# Side-chain substitutions in a nanobody against an XRE family regulator

Target, an XRE family transcriptional regulator from Lactobacillales: MYADKDKIEWLLFESGKSLYEIQKKSGVAATTVADLAHKRSSIERMRFDNAAKLTKLADQLKEEATE

Starting nanobody (VHH): QVQLVESGGGLVQAGGSLRLSCAASGSSISNDPMGWYRQAPGKQRELVATISSGGSTNYADSVKGRFTISRDNAKNTVYLQMNSLKPEDTAVYYCRHSEWEGRSLTYYWGQGTQVTVSS

Here is the predicted structure of the unmutated complex.
Amino acid sequence: MYADKDKIEWLLFESGKSLYEIQKKSGVAATTVADLAHKRSSIERMRFDNAAKLTKLADQLKEEATE
Amino acid sequence: QVQLVESGGGLVQAGGSLRLSCAASGSSISNDPMGWYRQAPGKQRELVATISSGGSTNYADSVKGRFTISRDNAKNTVYLQMNSLKPEDTAVYYCRHSEWEGRSLTYYWGQGTQVTVSS
Repeated sequence: MYADKDKIEWLLFESGKSLYEIQKKSGVAATTVADLAHKRSSIERMRFDNAAKLTKLADQLKEEATE
Repeated sequence: QVQLVESGGGLVQAGGSLRLSCAASGSSISNDPMGWYRQAPGKQRELVATISSGGSTNYADSVKGRFTISRDNAKNTVYLQMNSLKPEDTAVYYCRHSEWEGRSLTYYWGQGTQVTVSS
């Protein structure tokens, strides 16, 4: 597993996916996703396991779009 | 590779409006998200607005209700309409193109355009 800040930023702000879809597909808690999106917490300081889940979702969404 | 050229910046009085343009060349932007960022002297570059390929938008809280990002894929151009400008909006504004190259996310930046809002 790995975490990539730029992919998480893309997911939250550029992918066009709702926060609800992000929480459901990533398994990261709704409040964690909302706090990141509203800049109440920072991607750089989030727990690694949550960052890895969001990064994995970003990669999955990109691969689905190219199929 | 894509090249981005911002225009439309300048000096404006508080309460005024400006429309920034970001013309892309070398590649189509129609399938990619685009964004506007800004950097004031002595501060970190910050997100202002993004627009997805499907047209979904996000805005920094400090600009919501005043700024509008839009795209015209036929002209390969992204816009930032800035209304009700405040002195704190003074910054260099940068356009950014985000592109996936395989599993890597790559950013392409314009050179920036200065926006100065006088009181």

The site is largely helical. The binder's CDR3 loop covers target Asp6, Lys7 and Trp10 and reaches the stretch from Ala58 to Glu63. Target Glu14 meets all three CDRs, while target Phe13 lies against binder Thr50 in CDR2 and Leu47 in the framework. All structures and binding effects are computed rather than measured. Numbering is sequential, not by an antibody scheme.

## CDR3 and the CDR2 margin

The first candidate combines R96S and L105S in CDR3. Binder Arg96 forms salt bridges with target Glu9 and Glu14, and binder Leu105 rests against target Asp6, Lys7 and Trp10. Relative to the starting design, predicted binding deteriorates. No reliable binding pose emerges. Serine supplies neither arginine's charge nor leucine's nonpolar bulk, so either loss could be responsible.

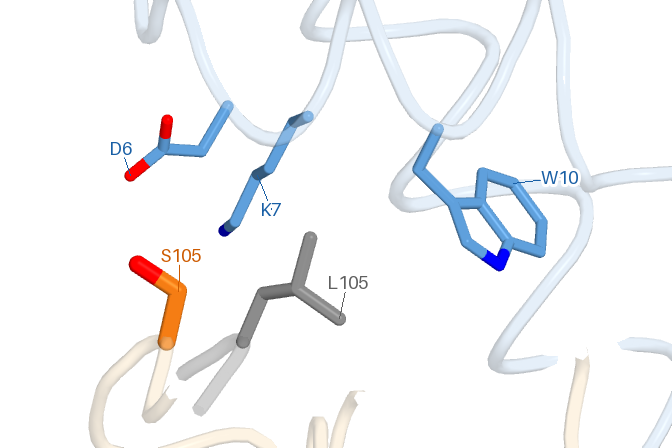
L105S laid onto the earlier pose, with the old side chain gray, the new one orange and target Asp6, Lys7 and Trp10 blue. Dashes in these pictures mark polar contacts in a single prediction; a bond that most other predictions lack is treated as absent in the text.

L105Y alone exchanges the leucine beside target Trp10 for an aromatic residue. In silico, affinity declines relative to the starting design. The binder's placement is uncertain, but a broad, rigid ring may fit this surface less well than branched leucine.

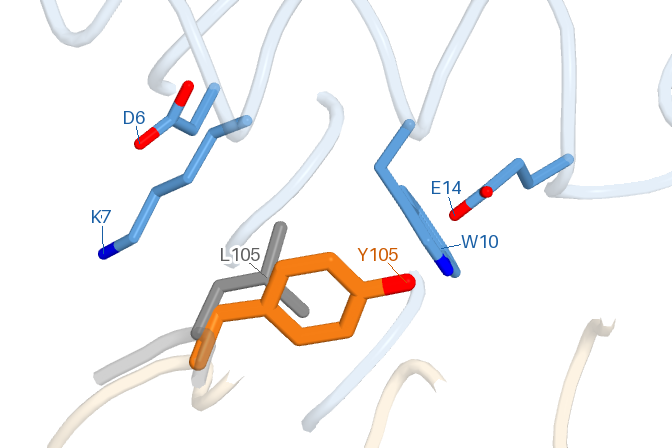
L105Y laid onto the earlier pose, with target Asp6, Lys7, Trp10 and Glu14.

The next candidate carries S56D, S98R and R103Y. In CDR2, Ser56 grazes target Gly16. In CDR3, Ser98 hydrogen-bonds to target Glu14, while Arg103 makes a backbone hydrogen bond to target Lys7 and salt bridges to Asp59 and Glu63. The prediction is a worse binder. With no dependable pose, crowding near target Glu14 and the loss of charge pairing remain only possible explanations.

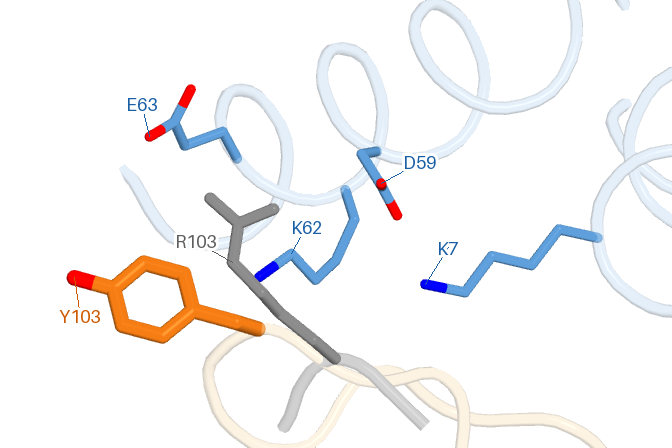
R103Y with target Lys7, Asp59, Lys62 and Glu63.

S56P and R96I alter the binder's slight contact with target Gly16 and its salt bridges to target Glu9 and Glu14. The predicted advantage goes to the starting design. The complex is poorly defined. Isoleucine cannot pair with carboxylates, which may explain the decline, although proline could also distort CDR2.

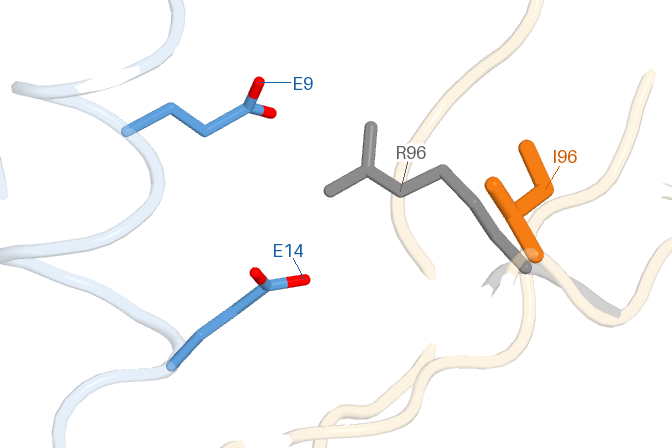
R96I laid onto the earlier pose, with target Glu9 and Glu14.

R103K replaces the arginine that bridges to target Asp59 and Glu63 with another positive residue. The computed binding call is essentially no change, and the starting design is retained. Binder Lys103 keeps the backbone hydrogen bond to target Lys7 but loses the salt bridges, and binder Trp100 loses contact with target Ala58. These particular bridges therefore seem to contribute little.

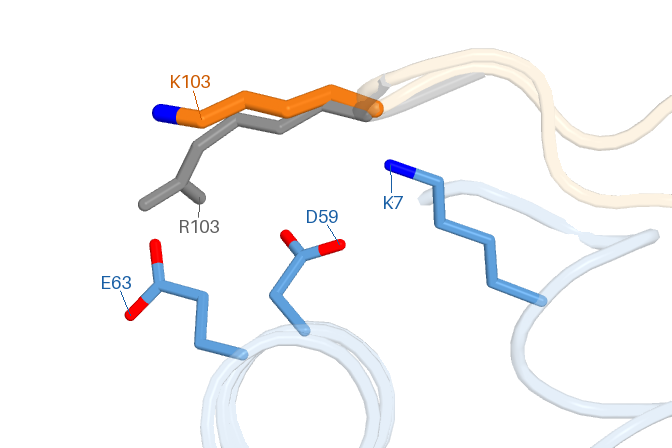
R103K with target Lys7, Asp59 and Glu63.

Y107F removes the hydroxyl from a CDR3 tyrosine that lies against target Asp6 and hydrogen-bonds to its backbone. Following this substitution, predicted binding is enhanced, and the candidate becomes the best design so far. Phe107 keeps the packing without the hydrogen bond. The ring appears to be the useful part, and the bond may not have repaid the cost of taking the hydroxyl out of water.

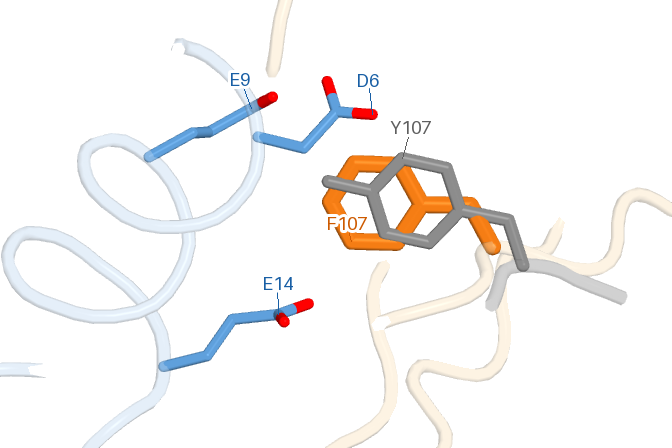
Y107F with target Asp6, Glu9 and Glu14.

## The three loops across the helical face

M34V and W100Y are made on the Y107F design. Met34 in CDR1 only brushes target Glu14, whereas Trp100 in CDR3 sits against target Lys7, Trp10, Ala58 and Lys62. Relative to the best design so far, modelled binding deteriorates sharply. No pose is well supported. Tyrosine may be too small to span both helical stretches as tryptophan does, though an effect of Val34 on CDR1 cannot be excluded.

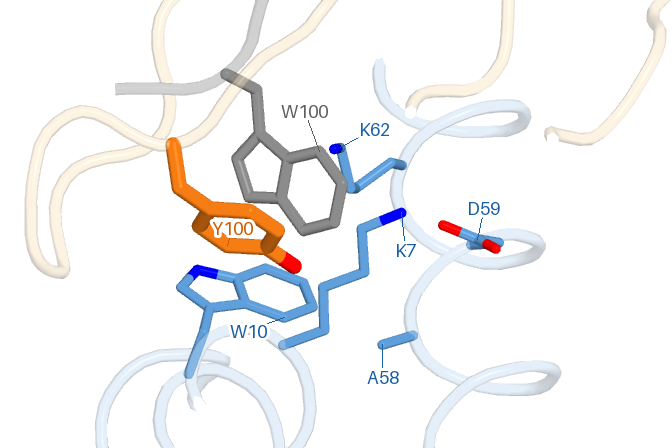
W100Y with target Lys7, Trp10, Ala58, Asp59 and Lys62.

Another candidate joins N58R, R96H and R103Y. Asn58 in CDR2 lightly contacts target Leu12 and Phe13, and binder Arg96 pairs with target Glu9 and Glu14. In this background, binder Arg103 engages target Lys7 and Asp59. Computed affinity declines relative to the best design so far. The binder adopts a different pose, in which its Arg58 approaches the like charge of target Lys62, its His96 hardly reaches target Glu14, and its Tyr103 lies on target Leu19. Repulsion and lost salt bridges plausibly both contribute.

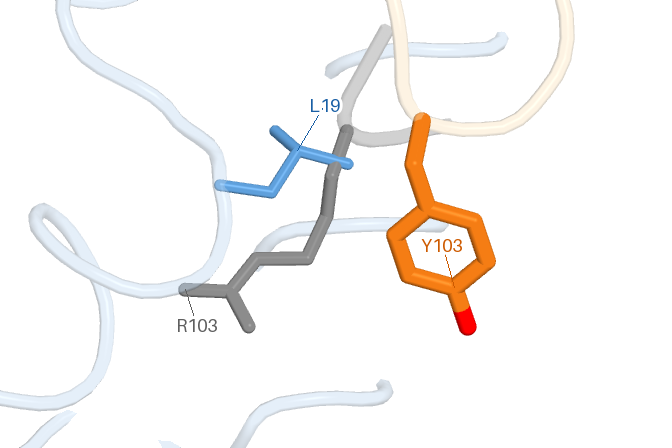
R103Y with target Leu19, the old binder laid onto the new pose.

P33Y, S52P and L105S change one residue in each loop. Binder Pro33 rests on target Glu14, Ser52 skims target Glu14 and Gly16, and Leu105 covers target Asp6, Lys7 and Trp10. The prediction is no appreciable change in binding, so the Y107F design stays. The pose nevertheless shifts: Tyr33 spreads over target Glu9, Trp10, Phe13 and Glu14, Pro52 meets target Asp6, and Ser105 just reaches target Leu12. The new packing may offset the missing leucine, so this tie does not show that serine suits the original pose.

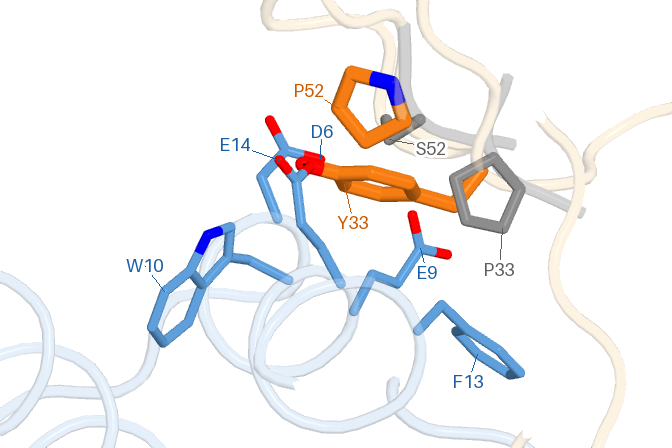
P33Y and S52P with target Asp6, Glu9, Trp10, Phe13 and Glu14, the old binder laid onto the new pose.

T50N, R103N and L105I come next. Binder Thr50 hydrogen-bonds to the backbone of target Phe13 and lies against Phe13 and Glu14. Binder Arg103 holds target Lys7 and Asp59, and Leu105 occupies the patch around target Trp10. The predicted advantage goes to the best design so far, by a wide margin. The candidate has no settled placement. Altered packing at binder positions 50 and 105, or the lost charge at 103, could each matter.

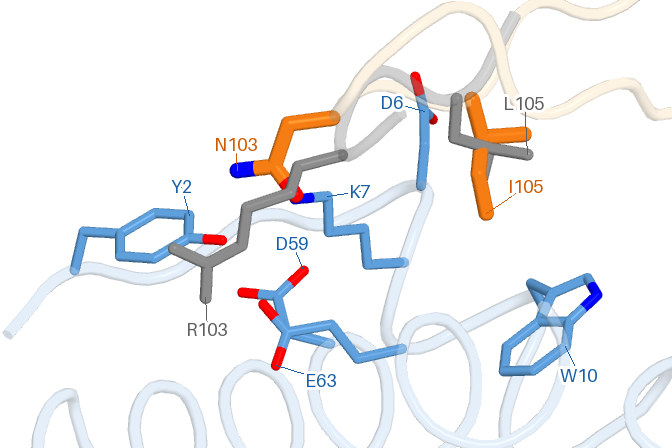
R103N and L105I with target Tyr2, Asp6, Lys7, Trp10, Asp59 and Glu63.

## The CDR1 edge and the patch around target Asp6

S30R places a long, positive side chain at a CDR1 position that has no consistent target contact. The computed binding call is a large loss. The complex cannot be modelled reliably, and the contacts do not explain the result.

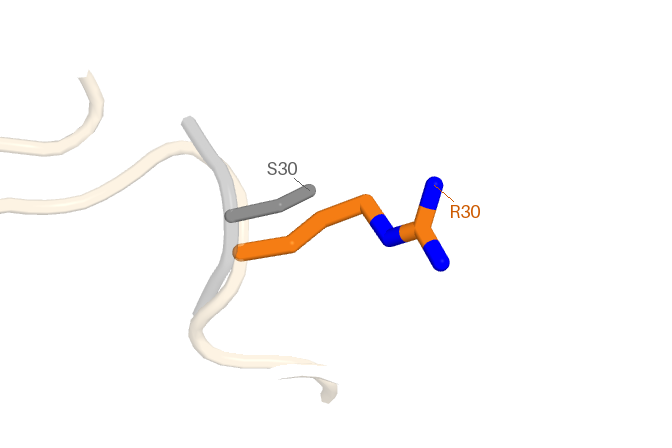
S30R, with no target residue close enough to be drawn.

L105Y is now made alongside binder Phe107, again replacing the leucine on target Asp6, Lys7 and Trp10. Following this substitution, predicted binding is greatly reduced. Once more there is no credible pose. Losses in both backgrounds suggest that tyrosine's size or shape is poorly matched to this patch.

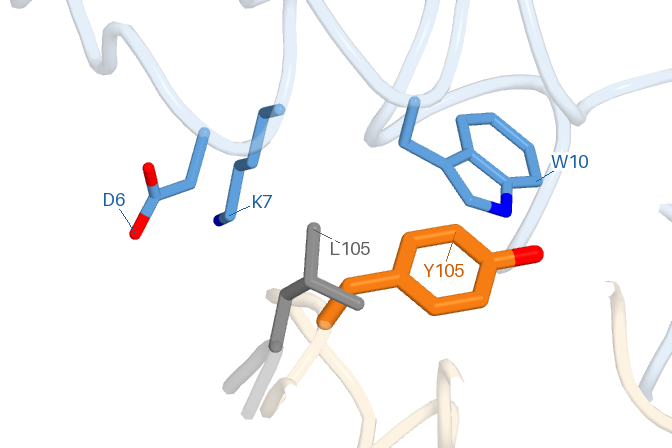
L105Y laid onto the earlier pose, with target Asp6, Lys7 and Trp10.

N58S, L105Y and F107N together alter the binder's light contact with target Leu12 and Phe13, its leucine beside target Trp10, and its ring on target Asp6. Relative to the best design so far, predicted binding deteriorates severely. The binding geometry is unresolved. L105Y alone produces a large decline, so little can be concluded about the other substitutions.

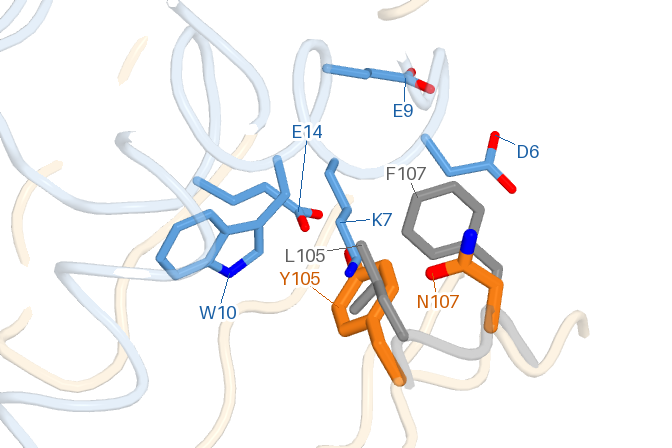
L105Y and F107N laid onto the earlier pose, with target Asp6, Lys7, Glu9, Trp10 and Glu14.

## Around target Trp10, Phe13 and Glu14

The next candidate carries P33A, E99R and E101S. Binder Pro33 contacts target Glu14, while Glu99 and Glu101 flank Trp100 in CDR3 without steadily touching the target. In silico, affinity improves greatly over the best design so far, and all three substitutions are carried forward with Y107F.

Ala33 still rests on target Glu14, and Arg99 and Ser101 make no lasting contact. The differences appear elsewhere. Binder Asn31 gains a backbone hydrogen bond to target Lys62, and framework Tyr37 gains a hydrogen bond to target Glu14. The salt bridge of binder Arg103 moves from target Asp59 to Glu63, and binder Thr50 stops packing against target Phe13. Removing proline may let CDR1 settle differently, and removing negative charge may suit a site rich in acidic residues. No substitution can be credited individually.

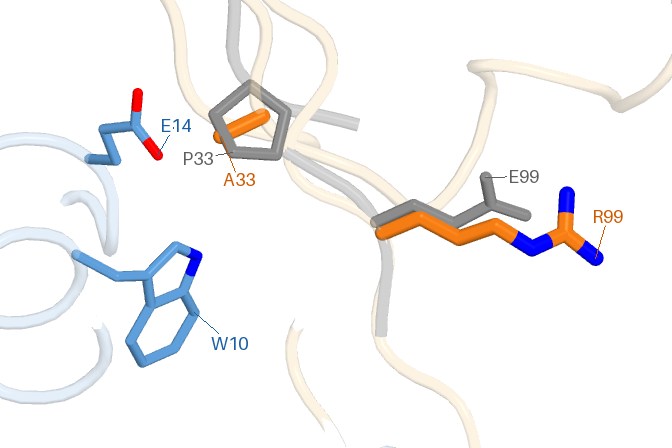
P33A and E99R with target Trp10 and Glu14.

On this new background, L105K puts a positive charge in place of the leucine touching target Asp6, Lys7 and Trp10. The prediction is a far worse binder. No trustworthy pose results. Although target Asp6 could offer a charge partner, Lys7 is also close, and the position seems to favor compact nonpolar packing against Trp10.

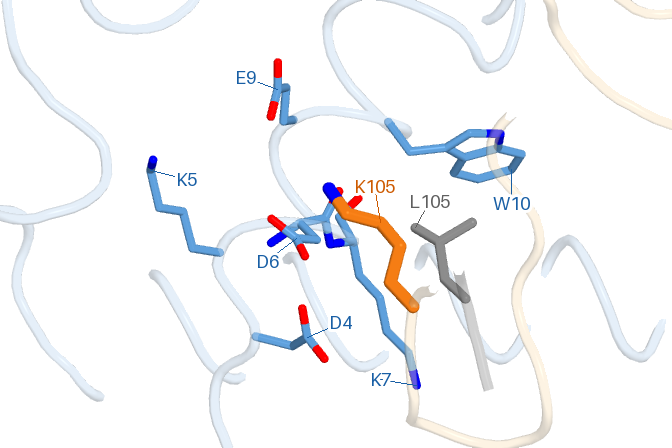
L105K laid onto the earlier pose, with target Asp4, Lys5, Asp6, Lys7, Glu9 and Trp10.

S30R is then paired with N58L. Binder Ser30 has no stable partner on the target, and binder Asn58 only grazes target Phe13. Against the best design so far, the predicted advantage goes to the candidate, and both substitutions are kept. Leu58 now packs against target Phe13, while Arg30 makes no persistent contact. Nonpolar cover for the aromatic ring is a plausible reason, but N58L is never tested alone. The contacts do not explain why S30R, damaging by itself earlier, is accommodated here.

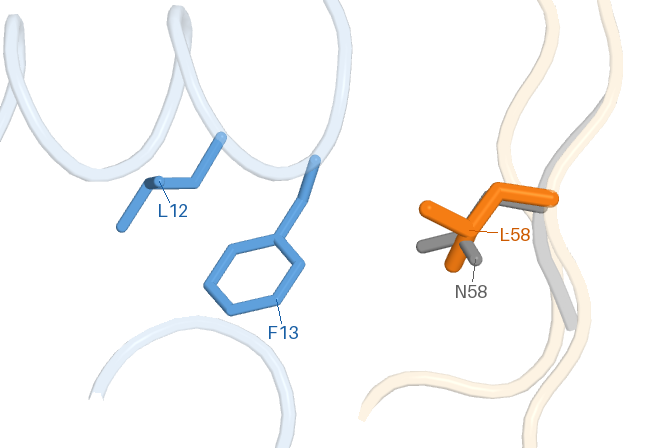
N58L with target Leu12 and Phe13.

## The complete interface

This last candidate is the best overall and is predicted to bind far better than the start, with a confidently modelled interface. It carries S30R, P33A, N58L, E99R, E101S and Y107F.

Final nanobody: QVQLVESGGGLVQAGGSLRLSCAASGSSIRNDAMGWYRQAPGKQRELVATISSGGSTLYADSVKGRFTISRDNAKNTVYLQMNSLKPEDTAVYYCRHSRWSGRSLTFYWGQGTQVTVSS

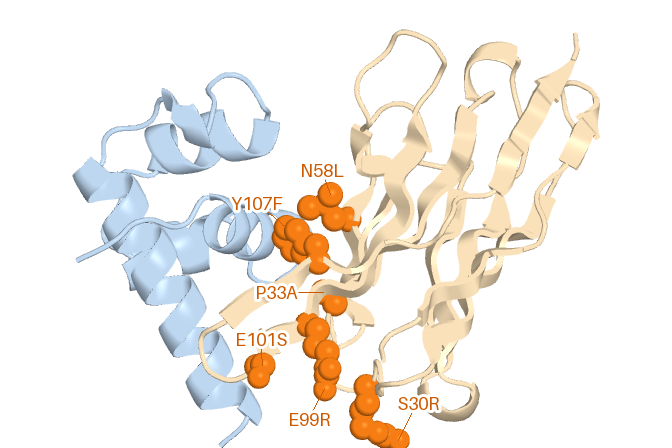
The final complex, with the target pale blue, the binder pale orange and the side chains that differ from the start as orange spheres.

The predictions favor a CDR3 with closely fitted nonpolar side chains: tryptophan at 100 spanning target Lys7, Trp10, Ala58 and Lys62, leucine at 105 beside target Trp10, and phenylalanine at 107 on target Asp6. Around target Phe13, they favor binder Leu47 and Leu58 for packing and Thr50 for a hydrogen bond to the backbone.

The target's acidic residues appear best served by positive charges and hydrogen-bond donors. Binder Arg96 pairs with target Glu9 and Glu14, with binder Tyr37 and Ser98 also bonding to Glu14. At binder position 103, lysine does about as well as arginine. In CDR1, Asn31 and Asp32 engage target Lys62, the latter through a salt bridge. Alanine at 33 and a less acidic CDR3 are favored as a combination.

The predictions argue most directly against tyrosine or lysine at binder position 105, and show that Arg30 depends on context. With less certainty, because these substitutions come in groups, they also argue against shrinking binder Trp100 or giving up the positive charge at position 96 or 103.